# Substitutions in a minibinder against a viral head-tail joining protein

The surface covered by this binder was a patchwork of helix, strand and loop, with nonpolar side chains lying near charged ones. It belonged to a head-tail joining protein from a viral metagenome, and the binder was a helical miniprotein of 84 residues.

Target sequence: MSEPAVLELELPLERFNMVAAGLQFVIGRPDTEEWLYLLWDKHFDEVLCRCGDMTARVKCVRVFYDDHIKLNKWRIELGKVIATENWGEANPVDIILESTVLG

Starting binder: SREEKILKIYIAFLESLLKKVSPENLDEVIEDFYEFFPGDADFDEIIKVINKTDDEDIAKLLKKIIKKKIKERKEELEELEKED

Nothing here was measured: all structures and binding effects were computational predictions.

At the start, the binder's first helix lay against target L23 and V93, while its second ran past target M18, V26, L71 and the arginines R15 and R75. Each step made substitutions in the binder's working design, meaning the best one so far, and was compared with it.

## Step 1: K5R+E31D+F37K

After K5R+E31D+F37K, the binder was predicted to hold the target more tightly than the starting design did. Binder R5 gave up the lysine's contacts with target V93 and D94 and only grazed W87 and G88. The shorter acid at binder position 31 lost its salt bridge to target R75, but settled against L71 and hydrogen-bonded to the N72 backbone. Position 37 had no steady contact either way. These contacts did not clearly explain the gain, and all three substitutions were carried forward.

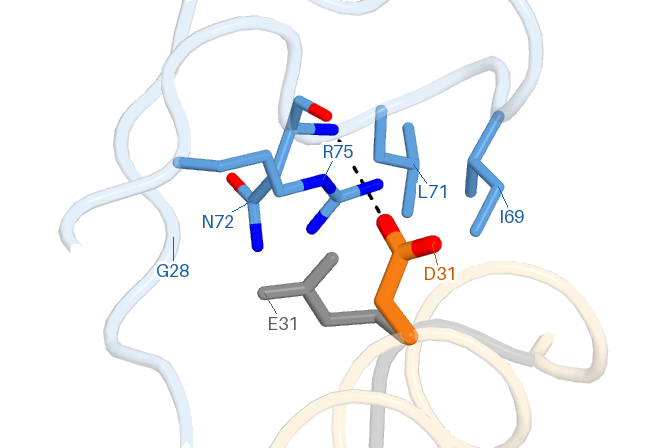
E31D near target L71, N72 and R75, with the old side chain gray, the new one orange and target residues blue. Here and below, any dashes link polar atoms that lie close in one sampled model; some don't hold up in repeat predictions, and the text doesn't count them.

## Step 2: D31Y+F36W

D31Y+F36W was likely a setback, and no reliable binding pose emerged. Binder D31 had sat against target L71, and binder F36 against target M18 and L23. Larger rings may have crowded either site. The working design stayed as it was.

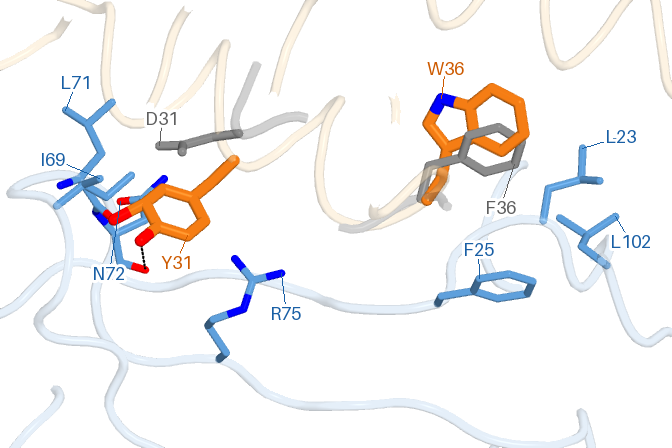
D31Y+F36W with target L23, F25, L71 and R75.

## Step 3: R2K+I6L+A12N

When R2K+I6L+A12N was introduced, predicted binding weakened, and the binder could not be placed with confidence. Of the replaced residues, only I6 had made a firm contact, with target L23. The cause remained unclear, and the set was dropped.

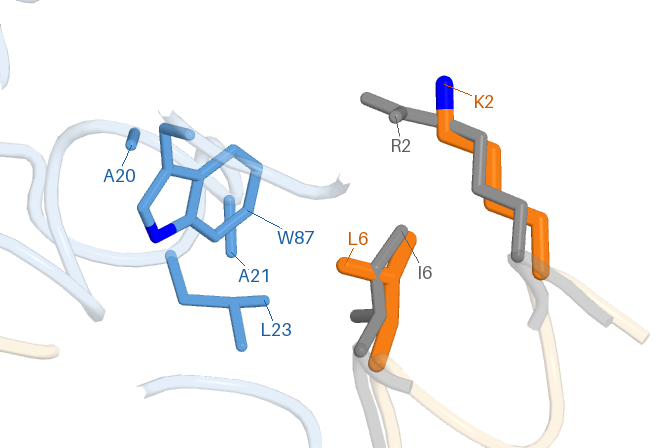
I6L and R2K with target A21, L23 and W87.

## Step 4: D27Y

After D27Y, the modelled grip on the target was far tighter. Binder D27 had rested against target K70 and L71, whereas the tyrosine lay on I69. An aromatic ring can cover a nonpolar side chain much better than a small carboxylate can, which plausibly explained the gain. Binder R5 also picked up a hydrogen bond to the backbone of target G88. This became the working design.

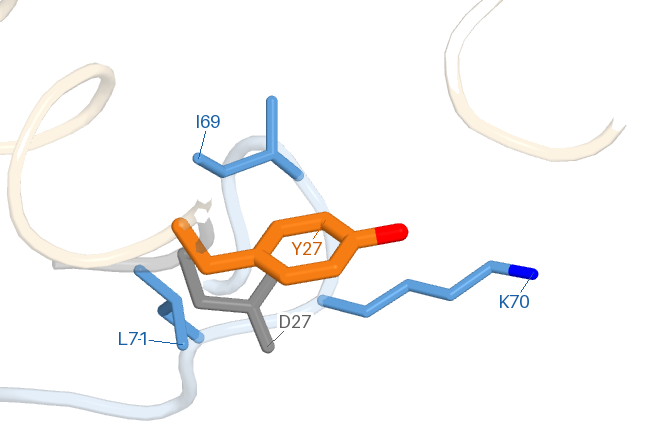
D27Y beside target I69, K70 and L71.

## Step 5: A12F+F36R

A12F+F36R was likely a large setback. Binder F12 found new contacts with target E14, L97 and T100. However, binder R36 lost the phenylalanine's contact with target L23 and brought a positive charge close to target R15, whose salt bridge with binder D32 disappeared. Repulsion may have outweighed the added packing. Neither substitution was kept.

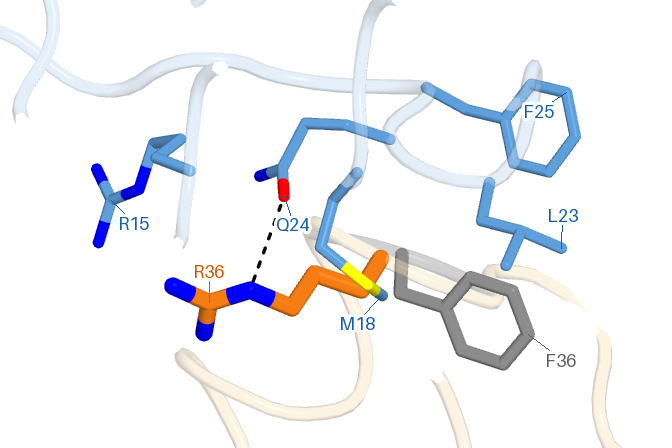
F36R among target R15, M18, L23 and Q24.

## Step 6: R5I+F13E

With R5I+F13E, computed binding fell sharply and no dependable pose was found. Isoleucine could not reproduce the arginine's side-chain hydrogen bonding near target G88, and glutamate put a charge where binder F13 had covered target M18. Either could have hurt, and both were discarded.

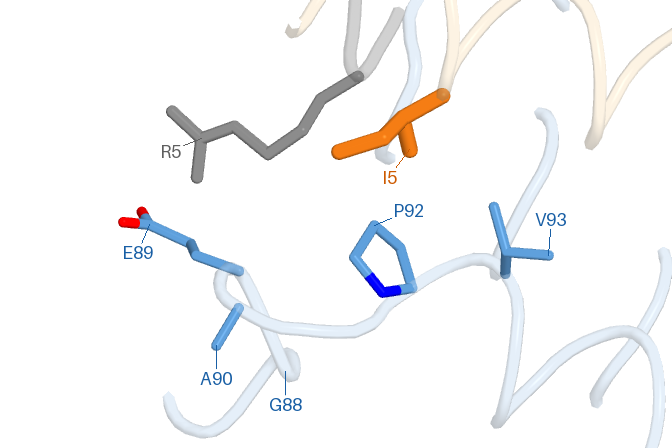
R5I near target G88, E89 and V93.

## Step 7: R2H+A12L+E35N

After R2H+A12L+E35N, the binder was expected to hold on far more loosely, and its placement was uncertain. Binder R2 and A12 had contributed little contact, but E35 had formed salt bridges with target R15, K73 and R75. Losing that charge was the leading suspect, though it was not isolated here. The set was rejected.

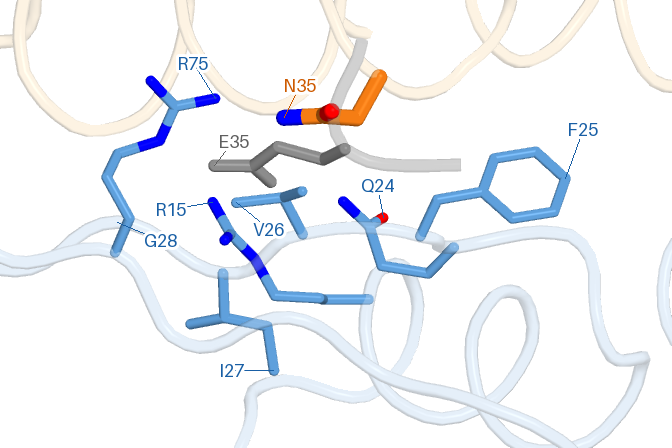
E35N with target R15, V26, G28 and R75.

## Step 8: E35Q

E35Q was likely a major setback and was not kept. Glutamine is close to glutamate in size, and it preserved the backbone hydrogen bonds to target F25 and V26, the packing on V26 and the bond to the G28 backbone. The salt bridges vanished, however, and binder Y27 and I30 came off target I69. As a lone substitution, this was the clearest evidence that position 35 needed negative charge as well as the right shape.

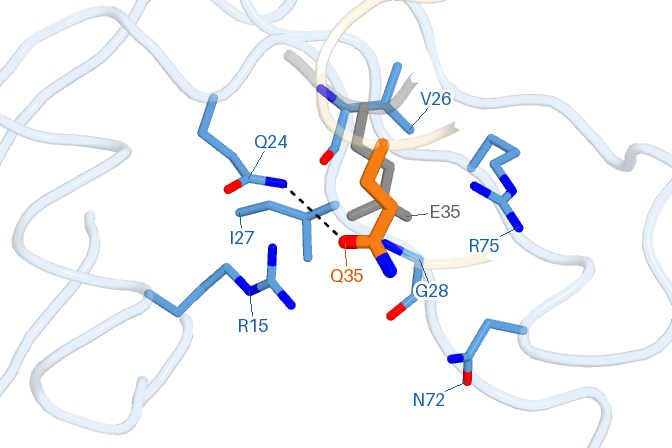
E35Q with target R15, V26, G28 and R75.

## Step 9: E35W+F36L+P38L

When E35W+F36L+P38L was introduced, predicted binding was greatly weakened. Binder W35 lay against target V26 and R75 but could form no salt bridges. Binder L36 reached target M18 but not L23, and binder L38 lost the proline's contact with target F25. The whole pose shifted, so the damage could not be assigned to one position. None was retained.

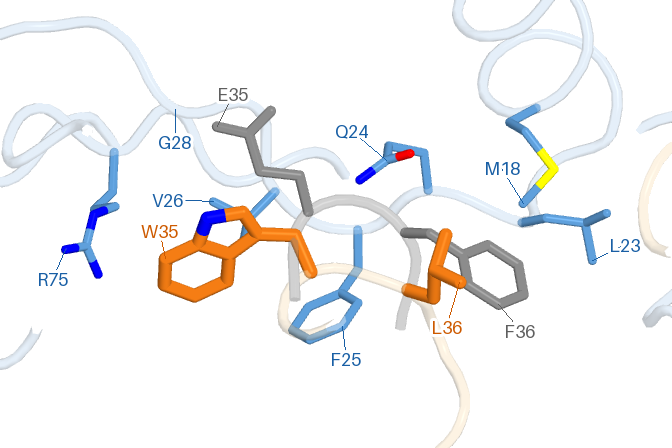
E35W+F36L near target M18, L23, V26 and R75, with the old binder laid onto the new pose.

## Step 10: Y34F+F36P+N51S

After Y34F+F36P+N51S, the modelled hold was much looser. Binder Y34 had rested on target H68 and R75, while F34 made no steady contact. Binder P36 kept target M18 but lost L23, and proline may also have strained the helix end. Position 51 had hardly touched the target. The working design was unchanged.

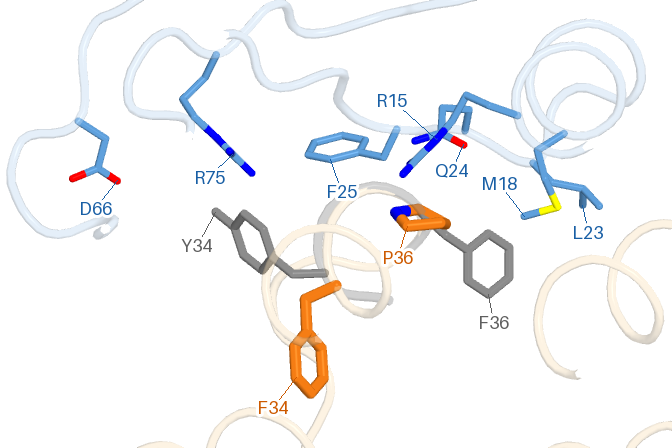
F36P and Y34F with target M18, L23, D66 and R75.

## Step 11: R2D+Y10W+E35R

R2D+Y10W+E35R was likely a large step backward. Binder D2 made no steady contact, and W10 packed on target L23, which the tyrosine had only brushed. Binder R35 kept backbone bonds to target F25 and V26, but placed a positive charge near target R15, R29 and R75. Trading attraction for repulsion probably dominated, and the set was dropped.

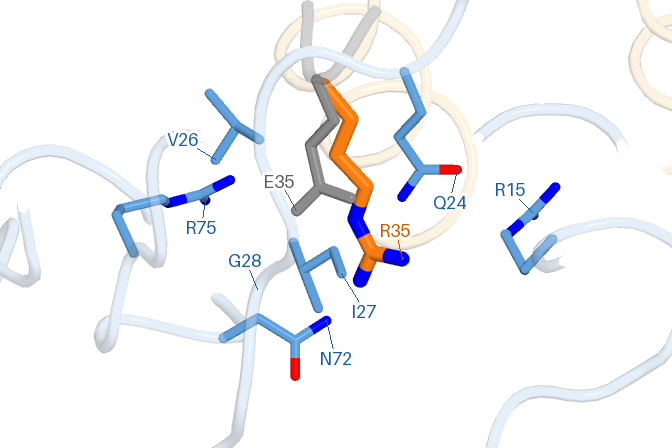
E35R among target R15, V26, G28 and R75.

## Step 12: I6M+D31E+E35Q

With I6M+D31E+E35Q, predicted binding was much weaker, with no trustworthy pose. By this point binder D31 shared target K73 and R75 with E35. Lengthening that acid and placing methionine at the position facing target L23 did not make up for neutralizing E35, which had been costly on its own. Nothing was carried forward.

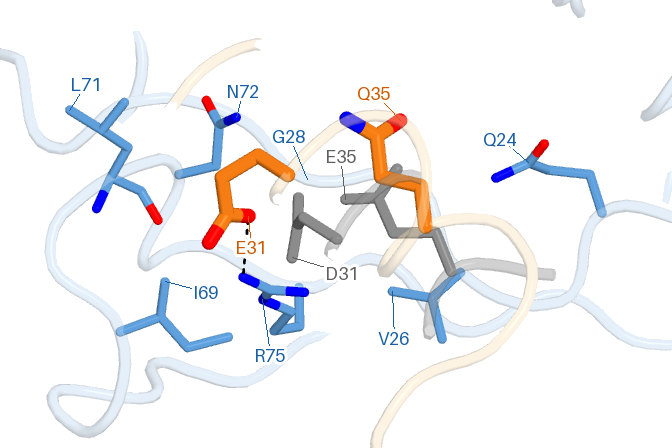
E35Q and D31E with target V26, L71, N72 and R75.

## Step 13: D31W

After D31W, the binder was predicted to hold on far more loosely and had no well-defined pose. The aspartate had fitted against target L71 while pairing with K73 and R75. Tryptophan removed the charge and added considerable bulk, and either could have spoiled the fit. D31 stayed.

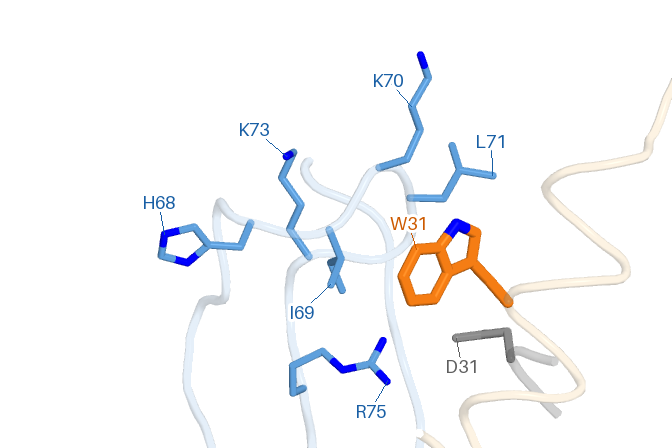
D31W beside target L71, K73 and R75.

## Step 14: I6M+F36Y

I6M+F36Y was likely a severe setback. Binder M6 still touched target L23, and binder Y36 still touched target M18 and L23. Yet the pose moved, taking binder Y27 and I30 off target I69. The longer side chain or the added hydroxyl may have displaced the binder despite preserving the local contacts. The pair was discarded.

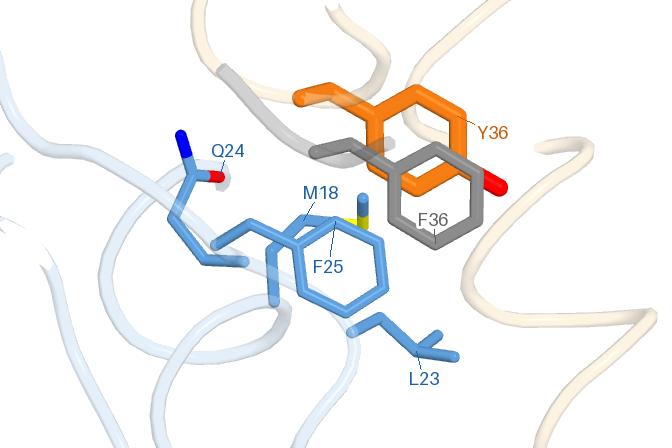
F36Y against target M18, L23 and F25.

## Step 15: Y34L+E35N+F36L

When Y34L+E35N+F36L was introduced, computed binding dropped steeply. Binder L34 lost target H68 and R75, binder N35 offered a hydrogen bond to target R75 in place of the salt bridges, and binder L36 lost target L23. Shrinking these neighbors together apparently weakened the center of the interface, so the working design stood.

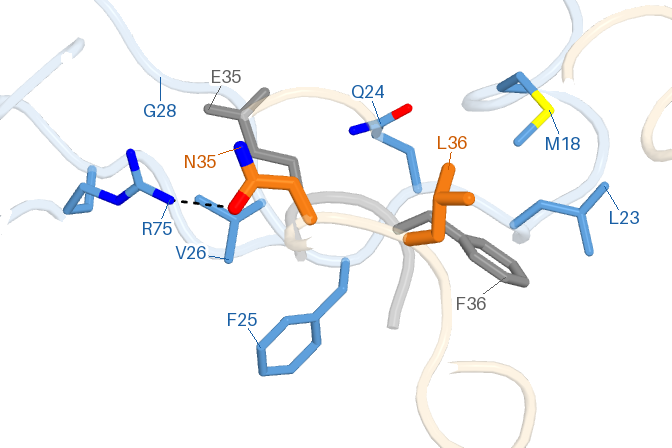
E35N and F36L with target M18, L23, V26 and R75.

## Step 16: K8F+D31G

After K8F+D31G, the predicted hold was far looser. Binder F8 only skimmed target V93. Glycine gave up the aspartate's contacts with target L71, K73 and R75, and binder E35 also lost its bridge to K73. Together with D31W, this suggested that position 31 needed its acid, since removing bulk did not help either, although glycine can also destabilize a helix. Both were rejected.

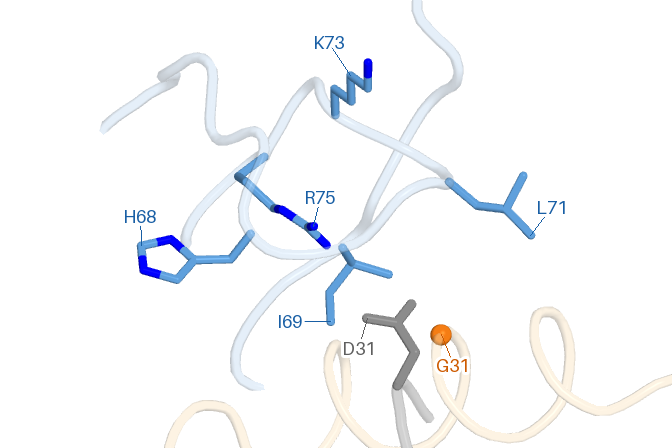
D31G near target I69, L71, K73 and R75.

## Step 17: I6L+Y10L+Y34F

I6L+Y10L+Y34F was likely a substantial loss. Binder L6 touched target A21 instead of L23, binder L10 reached target M18, and binder F34 kept target R75 but lost H68. Binder Y27 and I30 again left target I69. Small changes in shape seemed to have unsettled both helices, and none was kept.

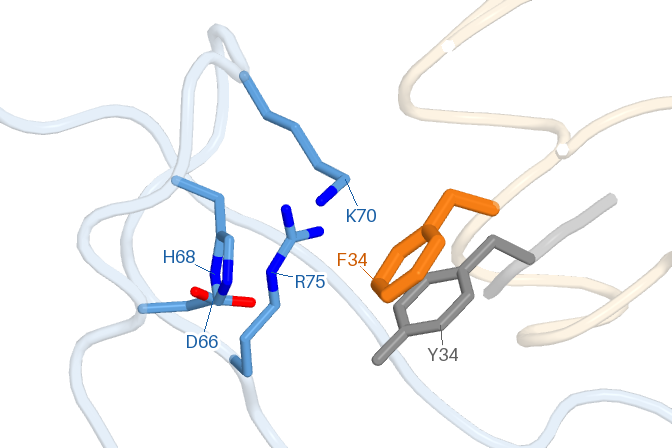
Y34F with target D66, H68 and R75.

## Step 18: I6V+Y10M

With I6V+Y10M, predicted binding improved. Binder V6 maintained the contact with target L23, and binder M10 packed on that same leucine, which Y10 had barely reached. A smaller branched residue beside a flexible one may have fitted around it better, though neither was tested alone. Both were carried forward.

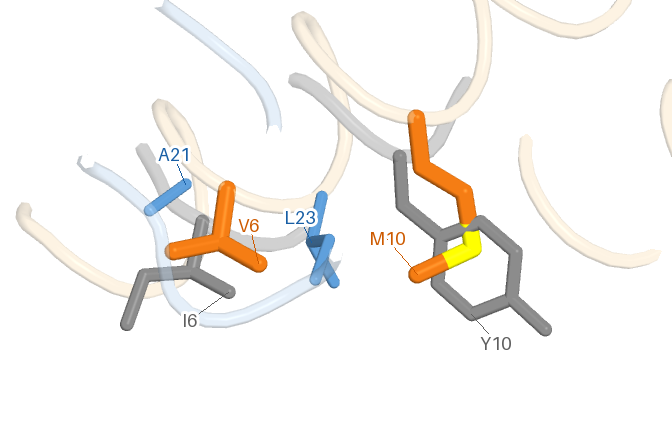
I6V+Y10M beside target A21 and L23.

## The overall best design

The best design came from step 18 and carried K5R+I6V+Y10M+D27Y+E31D+F37K. Its interface was modelled with confidence, and it was predicted to bind far better than the starting design.

Final binder: SREERVLKIMIAFLESLLKKVSPENLYEVIDDFYEFKPGDADFDEIIKVINKTDDEDIAKLLKKIIKKKIKERKEELEELEKED

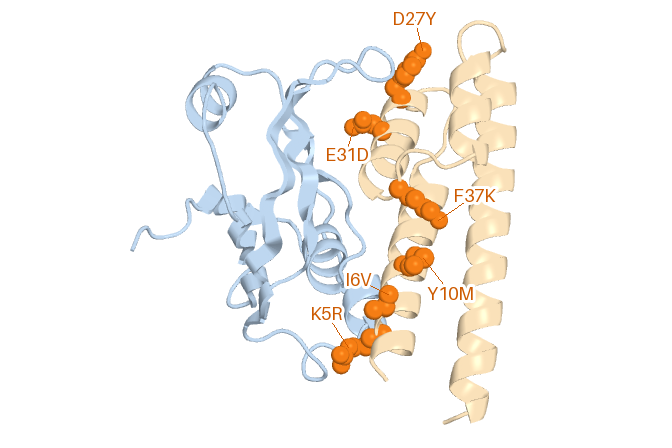
The final complex, with the target pale blue, the binder pale orange and side chains that differ from the start as orange spheres.

## What this target wanted from a binder

Above all, the predictions favored acids facing target R15, K73 and R75. Binder E35 paired with all of them while its backbone bonded to target F25 and V26. Binder D31 added bridges to K73 and R75, and binder D32 to R15.

They also favored nonpolar cover on either side. Binder Y27, I30 and I47 covered target I69, with the tyrosine giving a large predicted gain on its own, and binder Y34 rested on target H68 and R75. Binder V6, I9, M10, F13 and F36 covered the patch formed by target M18 and L23.

The changes to avoid, according to the models, were removing or reversing the charge at binder position 35, putting a large ring or glycine at 31, and bringing positive charge near the target's arginines. Every replacement of binder F36 or Y34 also fared worse, though always alongside other substitutions, so keeping those two rings was the cautious choice.